The target was a bacterial PLD phosphodiesterase domain-containing protein.

Target sequence: MQLISSNKKLARTLSRLIESHAEAKFAVAWASSGNSVFDLIQEHTSRITRAIIGTHFYQTHPDVIDAFQGKENARFVLQPSGVFHPKLYLFTSEDRWEALIGSANLTSGALSTNSEAMLLIGGAGDDSTSVRNEVVSLIDRY

Starting minibinder sequence: SRARREAREAMAELYKIFSPEFVAILKKSYDRAIDAGMSPDALWQLLLDLIKVTSRSMDKGEITPEQLKRVLELQQELYNIYERKKNQ

In silico complex, binder last:
Amino acid sequence: MQLISSNKKLARTLSRLIESHAEAKFAVAWASSGNSVFDLIQEHTSRITRAIIGTHFYQTHPDVIDAFQGKENARFVLQPSGVFHPKLYLFTSEDRWEALIGSANLTSGALSTNSEAMLLIGGAGDDSTSVRNEVVSLIDRY
Amino acid sequence: SRARREAREAMAELYKIFSPEFVAILKKSYDRAIDAGMSPDALWQLLLDLIKVTSRSMDKGEITPEQLKRVLELQQELYNIYERKKNQ
């Protein structure tokens, strides 16, 4: 369990997670292009099994909408009441899993200028902790 | 139909807000929704196109706060149409 509160460390951690795991799922209020993490996601699109991205307040960049729209594993969300506001990332391999939970959307701001706090958690690939199962269930339910 | 009439009225107002290049995008998207019988999938695509052109207009400094407020209201009207069609 590790607290991540530096933008540079957050970007490095997301990059490592994308590159080192066979499967990724995420749910974020907003996402943007023009950063190295988005570029890595585009390079590893076959690993993304669920992408849930909010569209409130025009904060999700059109390039992200173009990249994911029409894909079976992606959904854009606009709620009639309230704001779709999660920031939840899950990365899974045969031998382990890791999750990031906290303040950071998948945006250039989160990776450069925003003050962010994220918790990195994980476990063995065969563990069935309630936290892992709840994160999976939540992202899949979105 | 009600959905077609409501959408036409909302789009007519949106066309007055955006630049000609963005209006052309919206008209094409609306025409596709008409051709698809105002299906939920086509209405969702229209909403996404509206979101994209609005974001680009903001990036270019081409939309005033008053205009953005009106776009949000009209977007909600289109979303209500989409939701009714989805729940048929």

All structures and outcomes described here were predicted by computation, and none was confirmed by experiment.

The first variant carried L68D, replacing a leucine in helix 4 of the binder that rested against target Tyr58. Predicted affinity was essentially unchanged, and the starting design remained the incumbent. The aspartate only grazed the tyrosine, which suggested that the leucine's hydrophobic contact had contributed little.

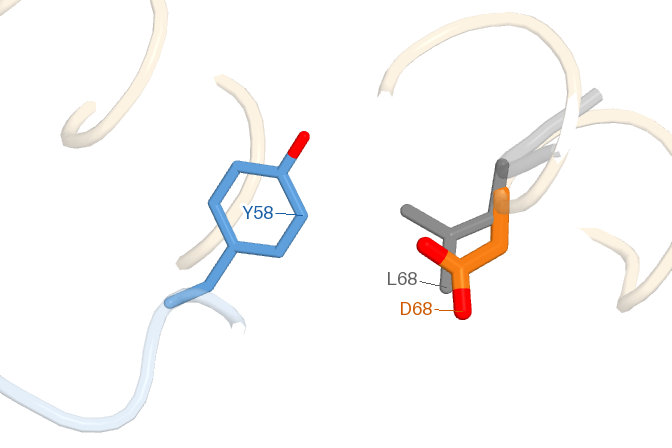
L68D beside target Tyr58, with the old side chain in gray, the new one in orange and the target in blue. These views use one predicted model apiece and draw its polar contacts as dashes; a bond that most other predictions lack is treated as absent in the text.

Also in helix 4, Q75I replaced a glutamine that both lay against target Tyr58 and formed a hydrogen bond with it. The modelled interaction became weaker. The variant could not be placed reliably on the target, but isoleucine has no polar side-chain group, so loss of the hydrogen bond was a plausible cause.

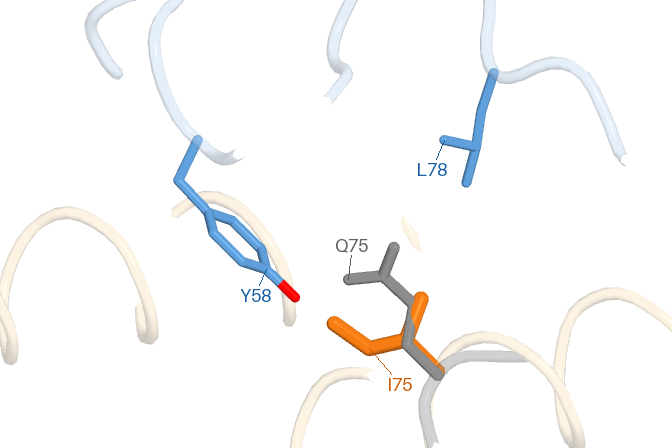
Q75I laid onto the earlier design's pose, with target Tyr58 and Leu78.

The mutation K52V altered helix 3, where Lys52 touched target Pro62 and Ile65, formed a salt bridge with Asp66 and donated a hydrogen bond to Gln69. This variant was predicted to bind more weakly. Its bound arrangement was uncertain, although a short, uncharged valine would presumably have forfeited both polar interactions.

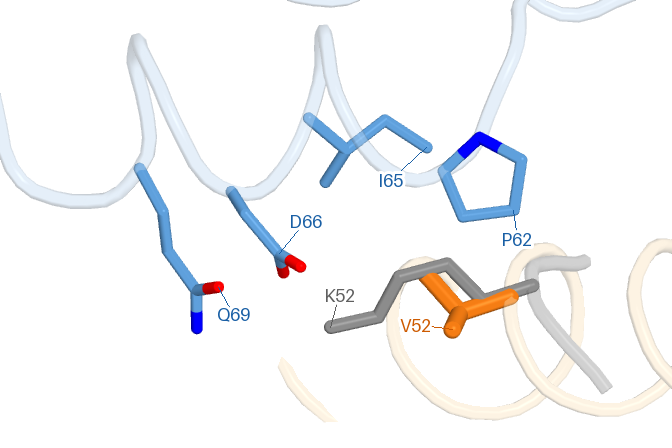
K52V with target Pro62, Ile65, Asp66 and Gln69.

In helix 1, R8D reversed the charge of a residue that had no consistent contact with the target. The modelled interface neither improved nor deteriorated appreciably, and the mutation was not retained. Asp8 likewise stayed clear of the target. Binder Ile51 gained a contact with target Thr55, and binder Gln75 with target Leu78, without evident benefit.

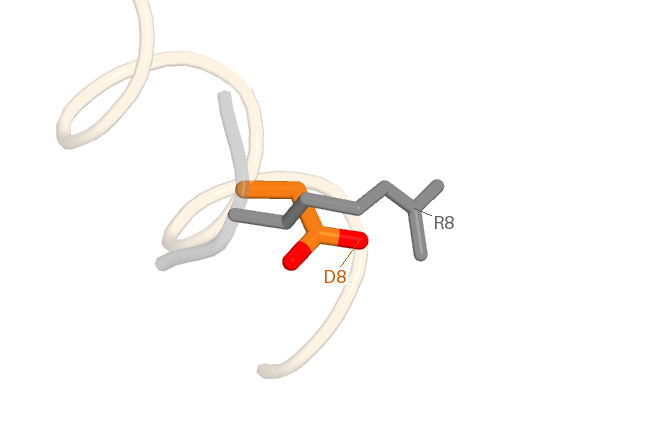
R8D, with no target residue near enough to be drawn.

Binder Met58, in helix 3, lay against target Tyr58 and was shortened by M58S. Predicted affinity was lower. No dependable structure of the complex emerged, but a small, polar serine would probably have left bare the part of the aromatic ring that methionine had covered.

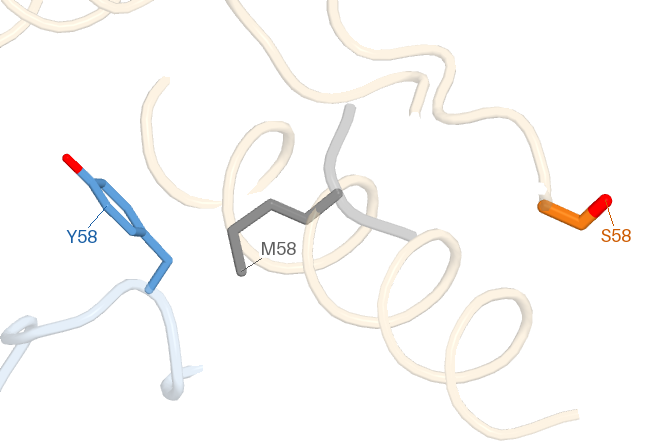
M58S superimposed on the earlier design's pose, with target Tyr58.

With S55R, a helix 3 serine that touched only target Pro62 gave way to a long, charged side chain. The modelled interface improved, and this variant became the incumbent. Arg55 kept the proline contact, lay against target Tyr58 and formed hydrogen bonds to the backbone of Tyr58 and Gln59. Loops often leave carbonyl oxygens exposed, and the gain probably arose because arginine had both the reach and the donor groups to engage them.

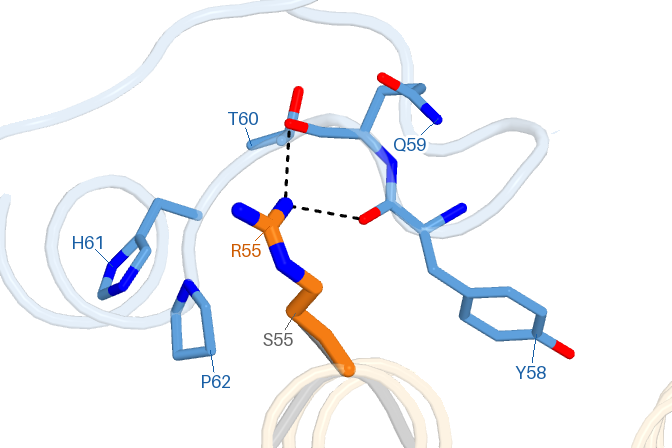
S55R with the target loop from Tyr58 to Pro62.

R55P then substituted proline for that arginine, with its backbone hydrogen bonds and its contacts with target Tyr58 and Pro62. The mutation was expected to reduce affinity sharply, and the binder's position on the target became uncertain. Proline cannot donate these hydrogen bonds, and because it also lacks a backbone amide hydrogen, it may have distorted helix 3.

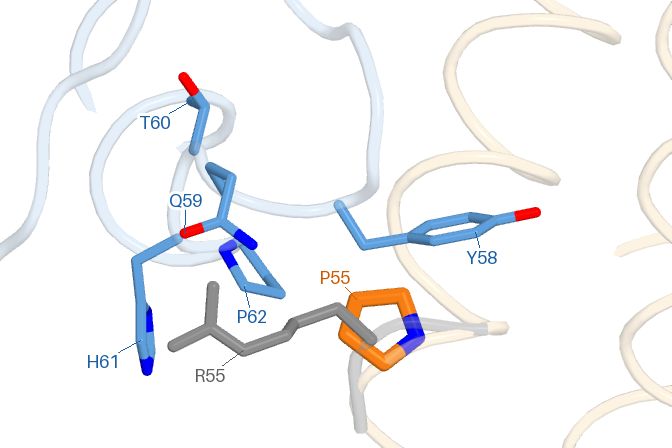
R55P alongside target Tyr58, Gln59, Thr60, His61 and Pro62.

One turn earlier in the same helix, I51M exchanged an isoleucine in contact with target Tyr58 for an unbranched residue of similar volume. The variant was predicted to bind much more weakly than the incumbent. No reliable contacts were available to explain this, although the result implied that the compact, branched shape of isoleucine mattered as well as its hydrophobicity.

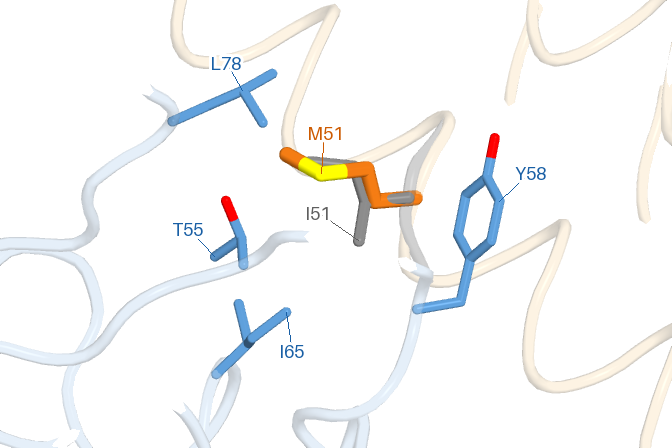
I51M among target Thr55, Tyr58, Ile65 and Leu78.

The mutation R55K placed another positive residue where arginine had bonded to the backbone of target Tyr58 and Gln59. The modelled interface deteriorated markedly, leaving no well-defined binding mode. Charge alone was apparently insufficient. Lysine ends in a single amino group, whereas the flat guanidinium of arginine spreads its donors widely enough to engage neighboring carbonyls.

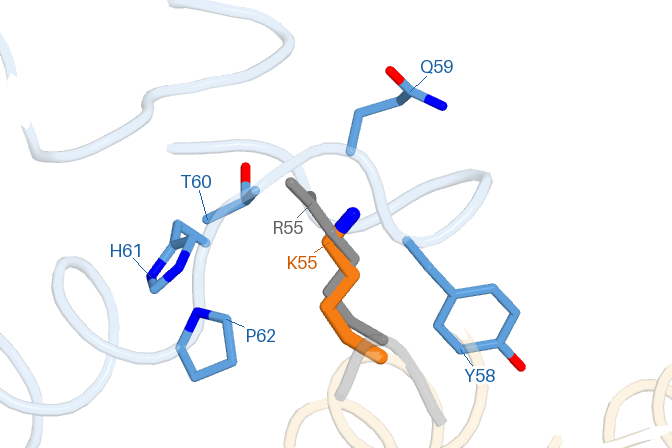
R55K next to target residues Tyr58 through Pro62.

In R55M, a long but nonpolar side chain replaced the same arginine, which lay along target Tyr58 and Pro62 while bonding to the loop backbone. Predicted affinity was far lower, and Arg55 stayed. The complex could not be modelled with confidence, but the loss was consistent with a need for hydrogen bonds that a methionine side chain cannot donate.

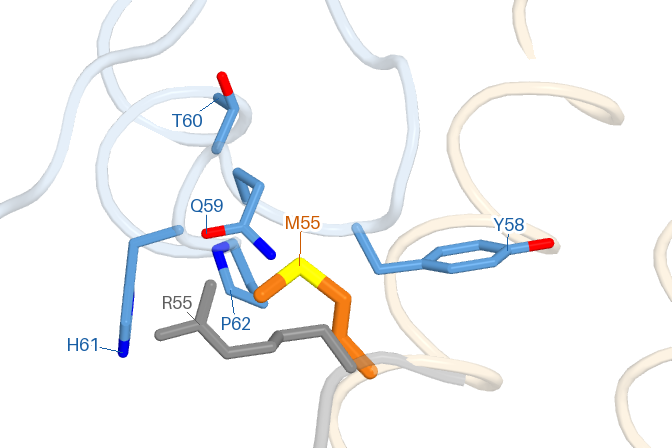
R55M with the target segment spanning Tyr58 to Pro62.

L72S introduced a small polar residue into helix 4, in place of a leucine that leaned on target Tyr58. The variant was predicted to bind more tightly and became the incumbent, now S55R/L72S. Ser72 scarcely reached the tyrosine, and binder Leu48 lost its contact with target Ile65. The contacts therefore did not explain the gain, and relief of crowding around the tyrosine was only a possibility.

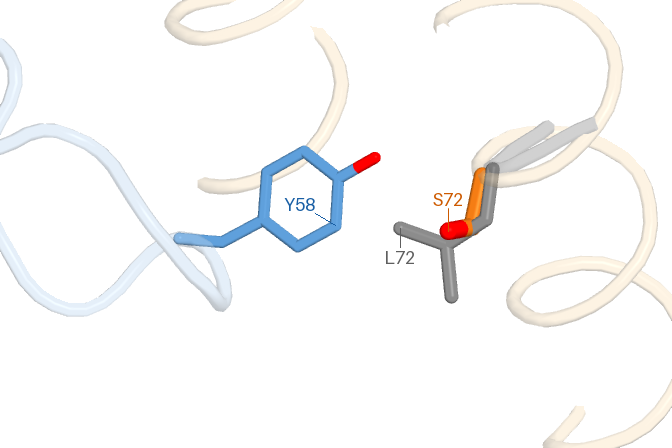
L72S beside target Tyr58.

Toward the start of helix 3, W44Q replaced a tryptophan that sat against target Phe76 and Leu78. The modelled interaction became much stronger, making W44Q/S55R/L72S the incumbent. Gln44 itself merely brushed Leu78, but binder Leu47, Leu48 and Gln76 gained contacts with target Leu78, Ile65 and Pro80, respectively. Binder Tyr79 meanwhile lost its hydrogen bond to the backbone of target Leu78. The bulky indole may have kept the two helices from settling against the target, in which case the benefit was largely indirect.

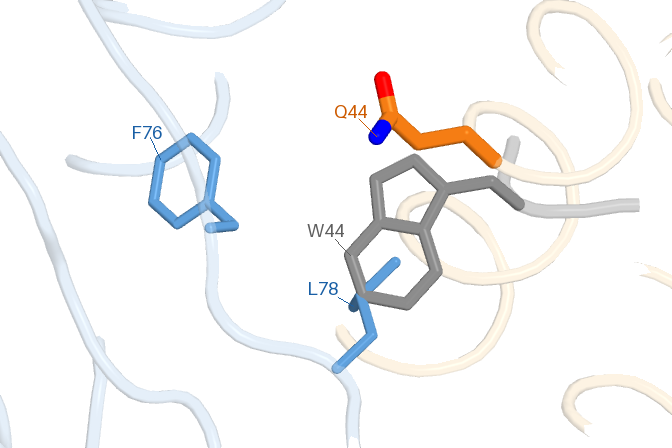
W44Q with target Phe76 and Leu78.

R55M was next made in this new background, where Arg55 still bonded to the backbone of target Tyr58 and Gln59. Once again it was expected to reduce affinity greatly. This time the methionine could be placed, and it lay along the target loop from Tyr58 to Pro62 without forming hydrogen bonds. Broader packing evidently could not substitute for the polar interactions of arginine.

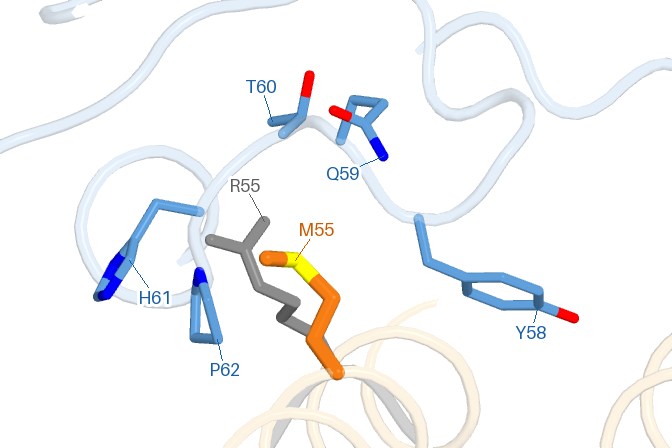
R55M shown with target Tyr58, Gln59, Thr60, His61 and Pro62.

The mutation Q76A trimmed a helix 4 glutamine that had come into contact with target Pro80. Predicted affinity stayed about level, and the incumbent kept Gln76. Alanine still touched the proline, suggesting that this contact needed only the part of the side chain nearest the backbone.

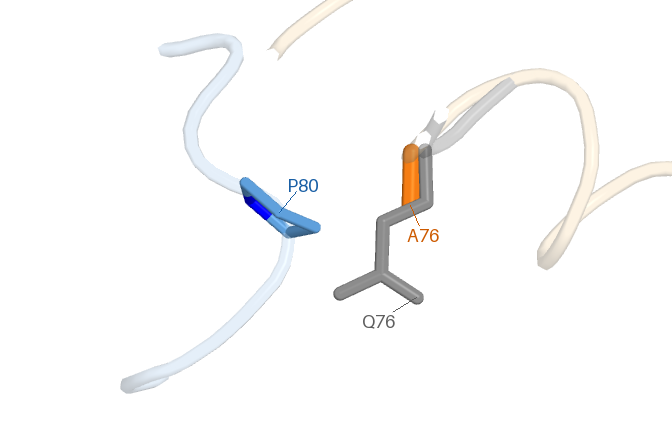
Q76A next to target Pro80.

K52A removed most of the binder lysine that crossed target Pro62 and Ile65 to reach Asp66 and Gln69. The modelled interaction became far weaker. Ala52 retained only the proline contact, while binder Arg55 gained one with target His61. As with valine, the missing salt bridge and hydrogen bond were the likely cause, perhaps compounded by the lost packing against Ile65.

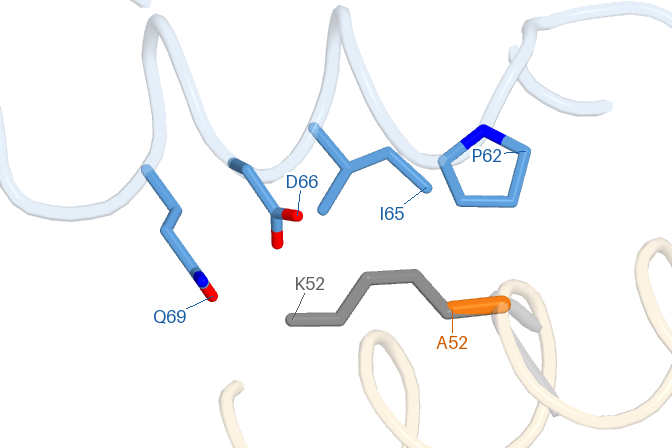
K52A among target Pro62, Ile65, Asp66 and Gln69.

In the incumbent, binder Ile51 nestled among target Thr55, Tyr58 and Ile65, and I51Y put an aromatic ring in its place. The variant was predicted to bind more weakly. Tyr51 kept those contacts, added target Thr60 and formed hydrogen bonds to the backbone of Tyr58, Gln59 and Thr60, but binder Gln75 no longer packed against target Tyr58. Taken with I51M, this suggested a site shaped for isoleucine, where a longer side chain could make extra contacts yet disturb the overall fit.

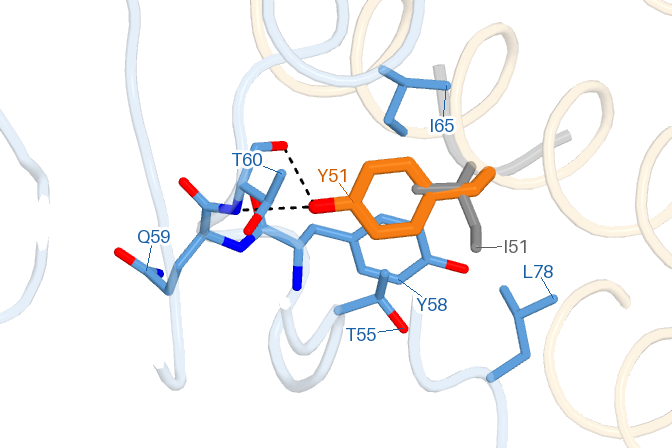
I51Y with target Thr55, Tyr58, Gln59, Thr60, Ile65 and Leu78.

With Q44I, a branched hydrophobic residue replaced the binder glutamine that only skimmed target Leu78. The modelled interface deteriorated. Ile44 made no persistent contact, although binder Leu48 now touched target Gln69 and binder Ser72 formed a hydrogen bond with target Tyr58. These changes did not account for the decline, but glutamine had now outperformed both tryptophan and isoleucine, hinting that a flexible polar residue suited this position.

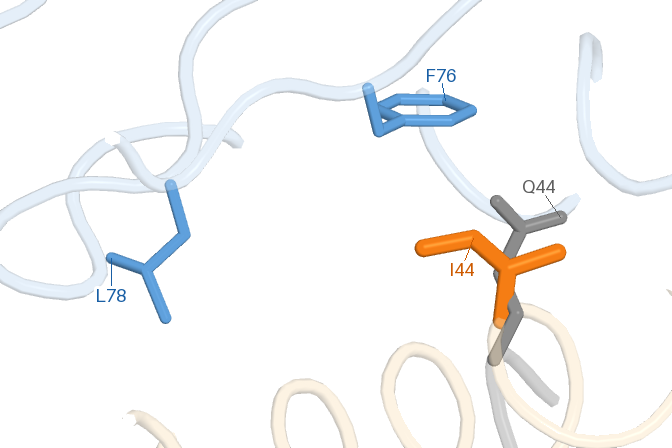
Q44I shown with target Phe76 and Leu78.

K52Y substituted a large neutral residue for the binder lysine that paired with target Asp66, bonded to Gln69 and touched Pro62 and Ile65. Predicted affinity was much lower. Tyr52 preserved the nonpolar contacts and met Asp66 through both packing and a hydrogen bond, but the salt bridge and the bond to Gln69 were gone. Elsewhere, binder Gln44 settled against target Leu78 and binder Asp59 bonded to target His61, while binder Gln76 left target Pro80. Every neutral replacement for Lys52 had fared worse, pointing to its charged amino group as the important feature.

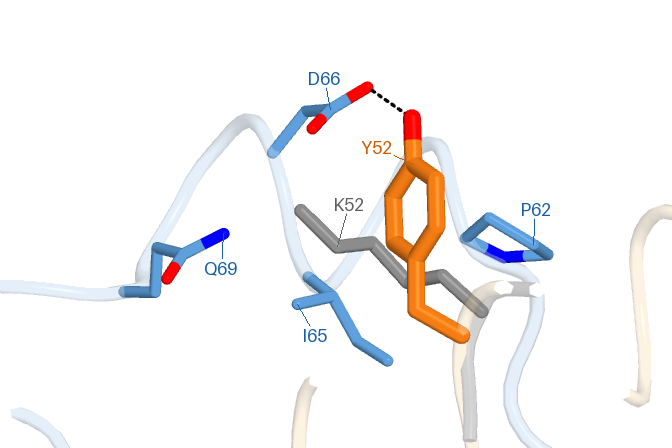
K52Y alongside target Pro62, Ile65, Asp66 and Gln69.

The mutation M58F exchanged the binder methionine resting on target Tyr58 for phenylalanine. It was expected to reduce affinity and was not carried forward. Phe58 made no lasting contact with the target. Since serine had also been unfavorable here, methionine probably offered a combination of length and flexibility that neither a short side chain nor a rigid ring could match.

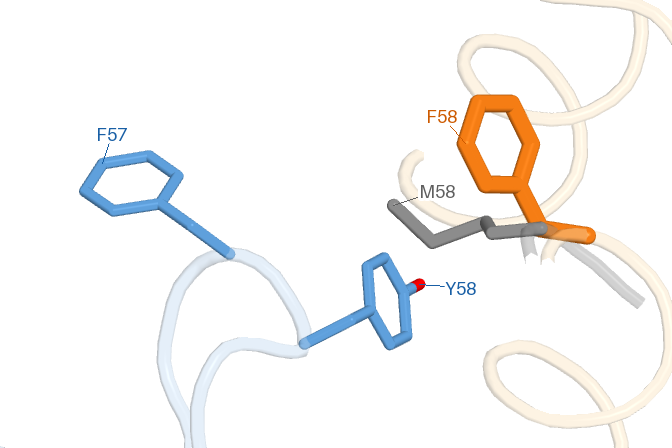
M58F with target Phe57 and Tyr58.

The best design overall was therefore W44Q/S55R/L72S, which had a confidently modelled interface and was predicted to bind much more tightly than the starting design.

Final sequence: SRARREAREAMAELYKIFSPEFVAILKKSYDRAIDAGMSPDALQQLLLDLIKVTRRSMDKGEITPEQLKRVSELQQELYNIYERKKNQ

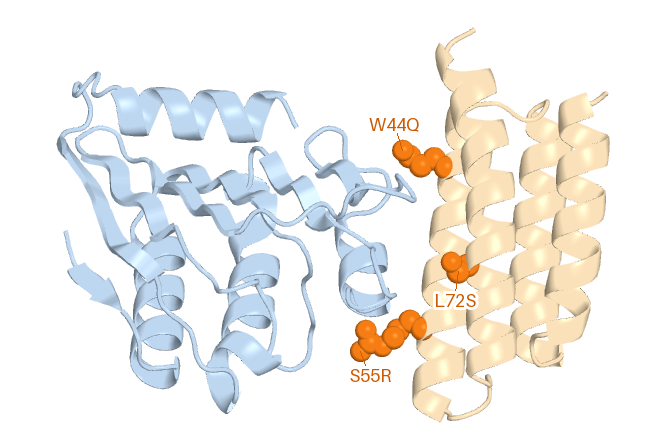
The whole final complex, with the target in pale blue, the binder in pale orange and the side chains that differ from the start as orange spheres.

Taken together, the predictions favored a binder whose helix 3 presented Arg55 to the backbone of target Tyr58 and Gln59, and Lys52 to target Asp66 and Gln69. Around target Tyr58, they favored a branched Ile51, a flexible Met58 and a hydrogen-bonding Gln75 on the binder. Other contacts were present but never tested by mutation: binder Arg56 formed salt bridges with target Asp63 and Asp66, binder Gln45 bonded to target Gln69, binder Thr54 touched target Tyr58, and binder Leu47, Leu48 and Tyr79 covered the nonpolar target surface formed by Ile65, Phe76, Leu78 and Pro80.

At binder positions 44 and 72, the predictions preferred glutamine and serine, respectively, to the hydrophobic residues examined, while positions 68 and 76 tolerated the one substitution tried at each. They argued against neutralizing Lys52, replacing Arg55 even with lysine, making Gln75 nonpolar, or changing the side-chain shape at positions 51 and 58. Aromatic bulk at positions 44, 51, 52 and 58 was also disfavored, even where it added contacts with the target.